Target, a DUF3558 domain-containing protein from Actinomycetes: MRGLLIISTALIAQGVVGCTSTTSGQAPTSSPPQSSVAASTTAAVDVVPKVTKPKNLKAIADACQLLSPQQLQELGASQPRPDKSPWGEGTCTWRNDNLNVHLAPDTTQGKGLAIAYANRRNNSEATTVNGHPGLRSGKESMSCGLWIGASDTQALSISLTVLRDVKPEYKDRCAFAEKVAGMVLSNLPAAS

Starting binder: MYIRLRLNADQILDLIDRHDVDAVDYYEDGGFWRPVFYLDDDGTPVIIYENDDDDDEYEMEVER

All structures and outcomes here were computed, and none was confirmed by experiment.

## Mutant 1: Y26N

Binder Tyr26, in strand 2, packed against target Asn100, His102 and Ser159 and hydrogen-bonded to Thr161. Under Y26N, predicted binding was severely impaired relative to the starting design, which remained the reference. No reliable pose emerged. Asparagine is probably too short to cover the surface that the ring did.

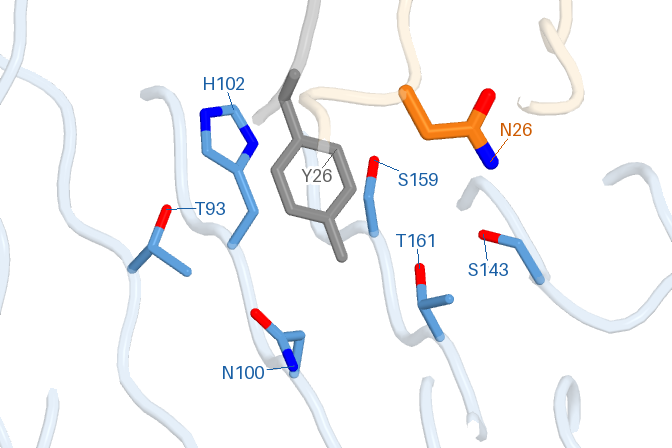
Y26N laid onto the earlier pose near target Asn100, His102, Ser159 and Thr161, with the old side chain gray, the new one orange and target residues blue. In every panel, a dashed line is a polar contact in that particular model; only those that persist from model to model count as bonds in the text.

## Mutant 2: Y26T, I47N, E59K

Tyr26 was replaced again, along with binder Ile47 and Glu59, neither of which steadily touched the target. This mutant was predicted to bind worse. The pose shifted, and Thr26 reached only target His102, while Asn47 and Lys59 found no partner. Losing the ring is a plausible cause, though the replacements were not separated.

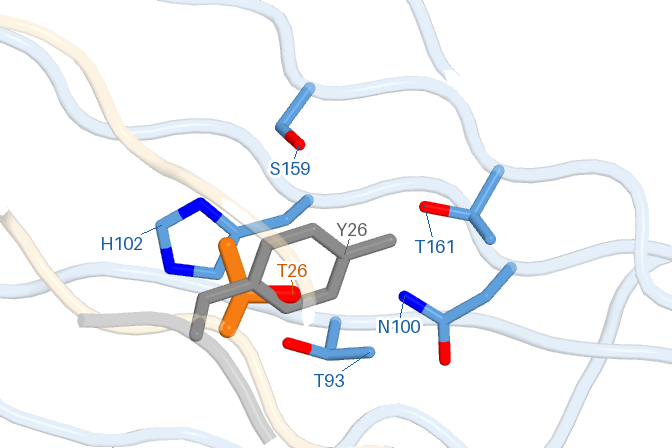
Y26T with target Asn100, His102, Ser159 and Thr161.

## Mutant 3: E59D

Binder Glu59, in strand 5, had no lasting target contact. With E59D, predicted binding was about flat, and the reference was kept. Aspartate preserved the charge and also stayed clear of the target. A shift in pose let binder Asp55 hydrogen-bond to target Asn123, with no evident benefit.

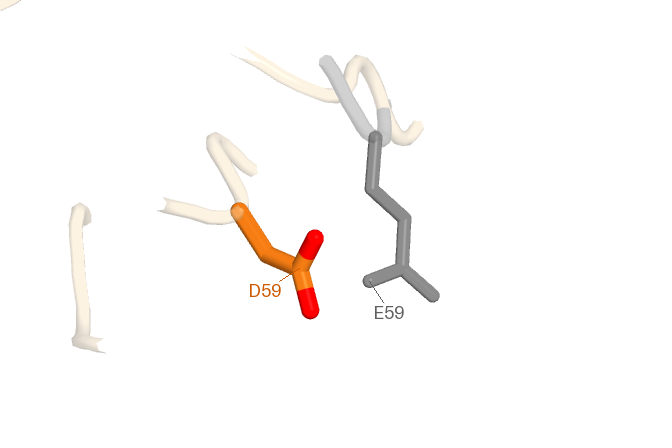
E59D, with the old binder laid onto the new pose and no target residue near enough to draw.

## Mutant 4: D20I

Binder Asp20, in the loop after helix 1, formed a salt bridge with target Arg164. D20I gave much poorer predicted binding. Ile20 made no steady contact, the pose moved, and binder Val24 lost its backbone hydrogen bond to target Arg81. The charge pair, which isoleucine cannot form, probably helped hold the binder in place.

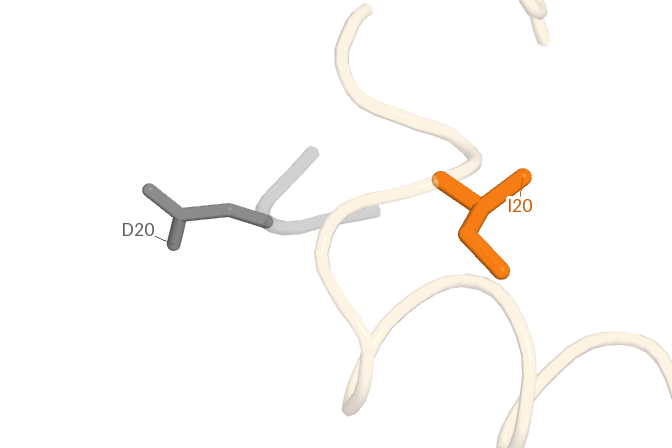
D20I, with the old binder laid onto the new pose and no target residue within drawing range.

## Mutant 5: D29S, P35A, Y38I

Binder Pro35, in strand 3, rested on target Ser143, while Asp29 and Tyr38 had no stable contact. The binder ended up binding far worse in the prediction. It had no dependable pose, so contacts could not explain the drop, and no single replacement could be blamed.

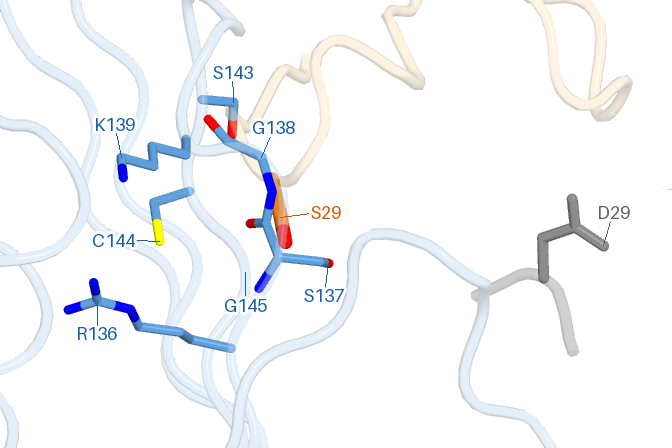
D29S laid onto the earlier pose, near target Arg136 to Lys139 and Ser143 to Gly145.

## Mutant 6: A9Q

Binder Ala9, in helix 1, made no steady contact with the target. Against the reference, A9Q was predicted to bind better, and it became the new reference. Gln9 hydrogen-bonded to the backbone of target Met142, probably because its longer, polar side chain spanned a gap that alanine could not. Elsewhere, binder Phe32 gained packing on target Ala116, and binder Tyr26 a hydrogen bond to the backbone of target Asn100.

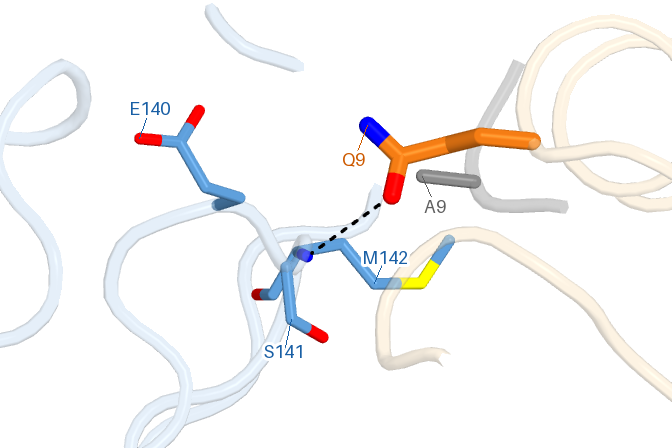
A9Q near target Glu140, Ser141 and Met142, with the old binder laid onto the new pose.

## Mutant 7: Y26N

In the A9Q reference, binder Tyr26 packed on target Thr93, Asn100, His102 and Ser159 and hydrogen-bonded to Thr161 and the Asn100 backbone. Predicted binding under Y26N was again badly impaired. In a shifted pose, Asn26 touched target His102 and hydrogen-bonded to Ser159. That small polar contact apparently could not stand in for the ring and its hydroxyl.

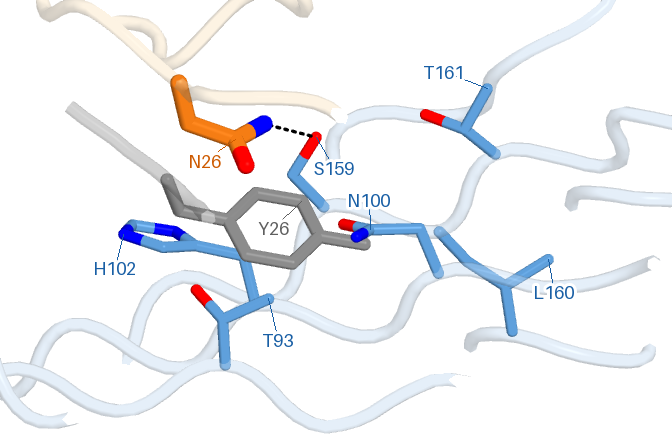
Y26N with target Thr93, Asn100, His102, Ser159 and Thr161.

## Mutant 8: D22E, G30D, F32W

Binder Asp22 lay against like-charged target Asp97 and made a backbone hydrogen bond to Asn100. Binder Gly30 grazed target Asn119, and binder Phe32 packed on target Ala116, Leu135 and Trp147. The mutant was predicted to bind better, and all three replacements were carried forward.

Glu22 kept the old contacts and added a salt bridge to target Arg95, while Asp30 still only brushed Asn119. Trp32 extended the packing to target Asn119, Arg136, Ser137 and Gly145 and hydrogen-bonded to the Asn119 backbone. An indole offers more surface than a phenyl ring, plus a hydrogen-bond donor, which likely suited this patch, but its share of the gain was not isolated.

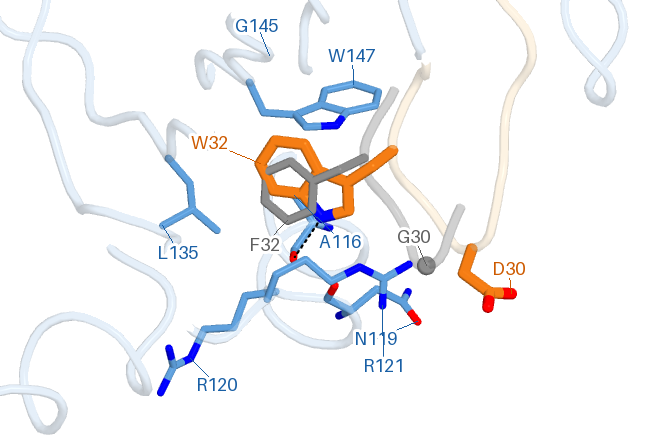
F32W and G30D with target Ala116, Asn119, Leu135, Gly145 and Trp147.

## Mutant 9: V21I

Binder Val21, in a loop, hydrogen-bonded through its backbone to target Arg164. Predicted binding for V21I was essentially level, so it was not adopted. Ile21 kept the bond, as expected for a main-chain contact. Binder Phe37 lost its packing on target Thr161 and Leu163 at no apparent net cost.

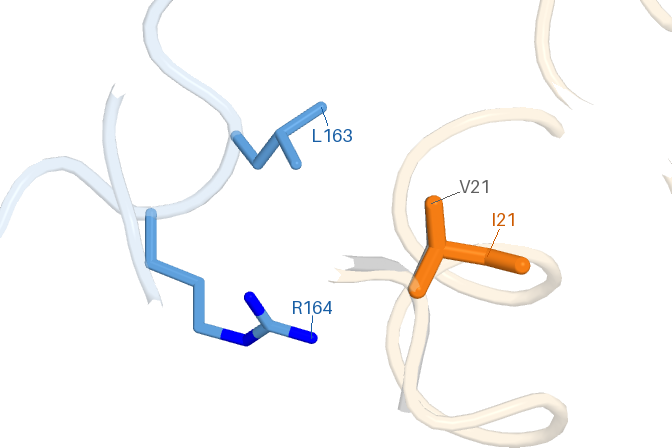
V21I with target Leu163 and Arg164.

## Mutant 10: R18Y

Binder Arg18, in helix 1, had no regular partner on the target. R18Y left predicted binding about unchanged, and the reference stood. Tyr18 found no partner either. As the pose shifted, binder Gln9 gained packing on target Ser141, while binder Val21 and Glu22 lost their links to target Arg164 and Arg95. Gains and losses may have canceled.

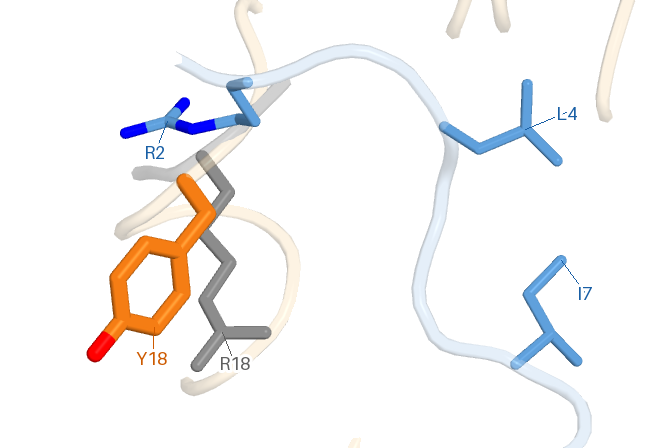
R18Y with target Arg2, Leu4 and Ile7.

## Mutant 11: D52P

Binder Asp52, in a loop, had paired with target Arg121 at the start but now made only glancing contact. With D52P, the binder was expected to bind better, and this became the reference. Pro52 made a backbone hydrogen bond to target Asn123, and binder Asp20 regained its salt bridge with target Arg164. The Val21 and Glu22 links lost in mutant 10 disappeared here too. Proline may have stiffened the loop in a useful shape.

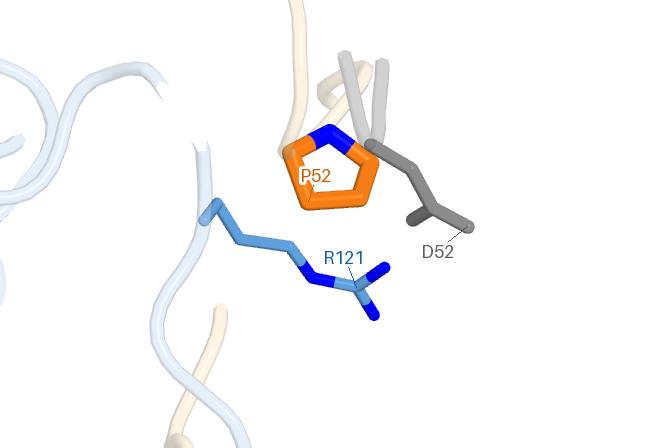
D52P with target Arg121.

## Mutant 12: D41R

Binder Asp41, in strand 3, did not steadily touch the target. Compared with the reference, D41R was predicted to bind far worse. The binder took a different pose, with Arg41 also out of contact. The charge reversal may have mattered, but the contacts did not explain the loss.

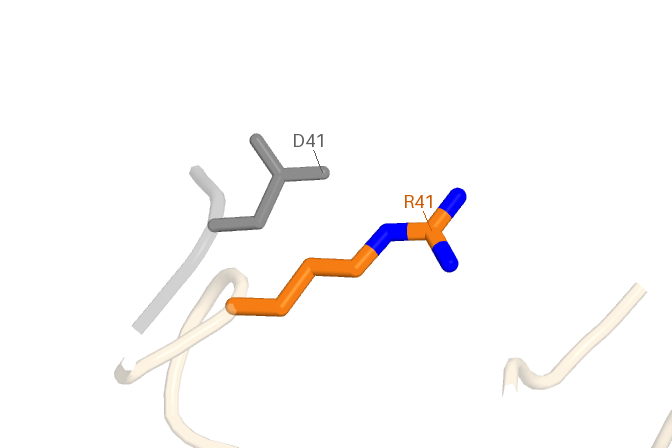
D41R, with the old binder laid onto the new pose and no target residue close enough to show.

## Mutant 13: D25E

Binder Asp25, in strand 2, formed a salt bridge with target Arg81. Under D25E, modelled binding was heavily impaired. No trustworthy pose was found. Since the charge was preserved, the site probably depended on the shorter reach of aspartate.

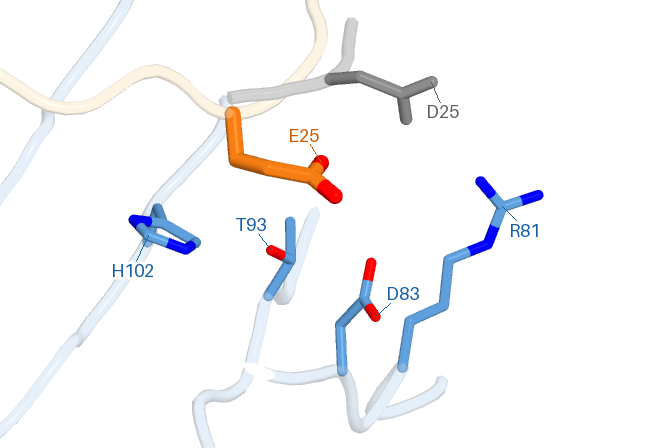
D25E with target Arg81, Asp83, Thr93 and His102.

## Mutant 14: G31W

Binder Gly31, in the turn between strands 2 and 3, made a backbone hydrogen bond to target Trp147. The G31W mutant was predicted to bind much worse. The binder docked differently, with Trp31 on target Arg121 and the Trp147 bond gone. The turn likely needed glycine's small size or backbone freedom.

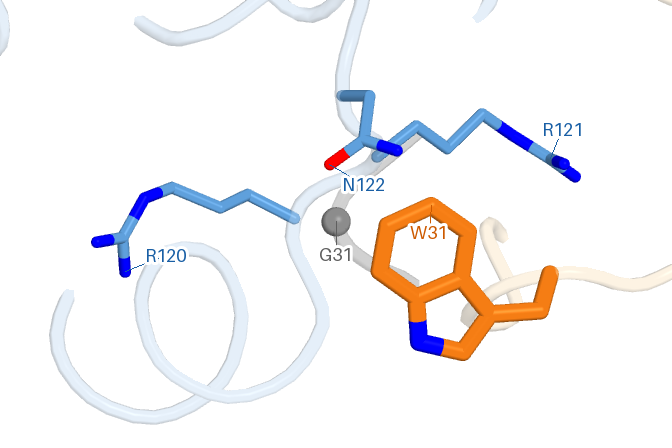
G31W near target Arg120, Arg121 and Asn122, with the old binder laid onto the new pose.

## Mutant 15: Y26N, E50Q, D56N

Binder Tyr26 still lay on target Asn100, His102 and Ser159 and bonded to Thr161. Binder Glu50 hydrogen-bonded to target Ser141 and Ser143, and binder Asp56 had no steady contact. Predicted binding was sharply down. Asn26 bonded only to target Ser159, Gln50 merely packed on target Ser141, and Asn56 stayed free. The pose shifted, breaking the salt bridge from binder Asp20 to target Arg164. Y26N had caused large drops alone, so the cost of the other replacements could not be judged.

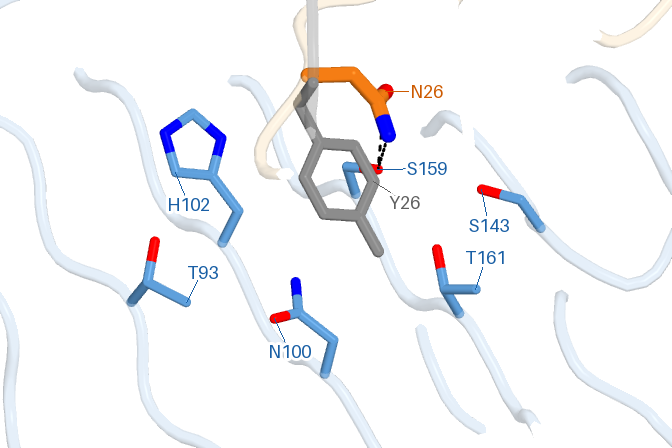
Y26N with target Asn100, His102, Ser143, Ser159 and Thr161.

## Mutant 16: I12V, V24F, E28V

Binder Ile12 lightly touched target Met142. Binder Val24 packed on target Asn100 and Leu163 and made a backbone hydrogen bond to Arg81, and binder Glu28 lay on target Pro86 and Trp87. The combination gave far poorer predicted binding. In a different pose, Val12 still grazed Met142, but Phe24 and Val28 lost steady contact. Phenylalanine may have been too bulky, or valine at 28 too short; neither was tried alone.

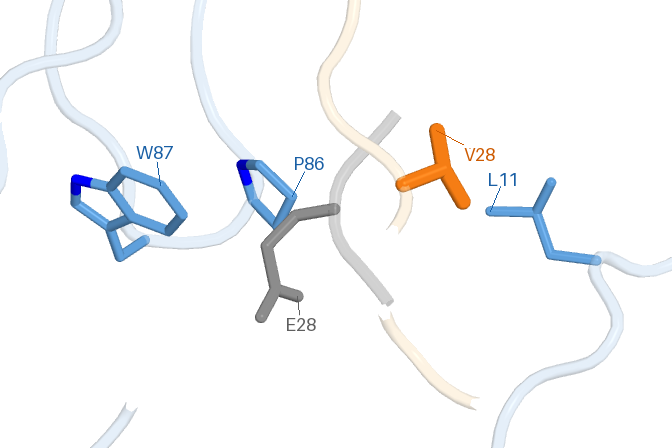
E28V with target Leu11, Pro86 and Trp87.

## Final design

The best design was mutant 11, carrying A9Q, D22E, G30D, F32W and D52P. It was predicted to bind far better than the start, with a confidently modelled interface.

Final binder: MYIRLRLNQDQILDLIDRHDVEAVDYYEDDGWWRPVFYLDDDGTPVIIYENPDDDDEYEMEVER

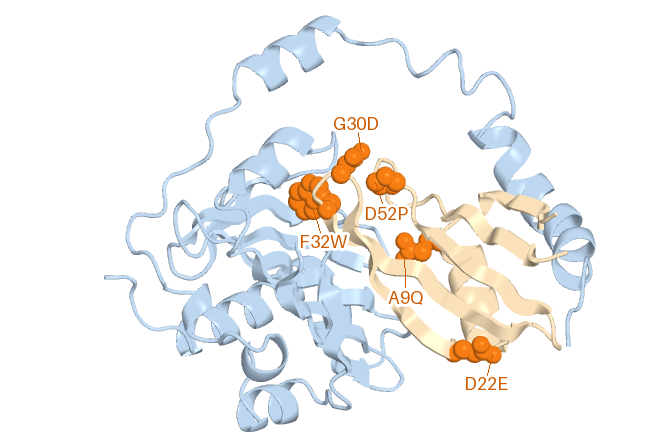
The final complex, with the target pale blue, the binder pale orange and side chains that differ from the start as orange spheres.

## What the target wants

The predictions favored an interface built on binder strands 2 and 3. Tyr26 covered target Asn100, His102 and Ser159 and bonded to Thr161. Trp32, which arrived with other replacements, lay among target Ala116, Leu135 and Trp147. Trp33, never varied, packed on target Pro86, Trp87 and His102.

Around these rings, the models favored binder aspartates at 20 and 25, facing target Arg164 and Arg81, and glycine at 31 beside target Trp147. Glutamine at 9 reached the target backbone near Met142, and proline suited the loop at 52. Binder Leu13, Ile16 and Phe37, though untested, supplied hydrophobic packing on target Met142.

The predictions argued against small polar residues at binder position 26, loss of the acid at 20, a longer acid at 25, bulk at 31 and arginine at 41. Binder positions 18, 21 and 59 tolerated their individual replacements without predicted gain.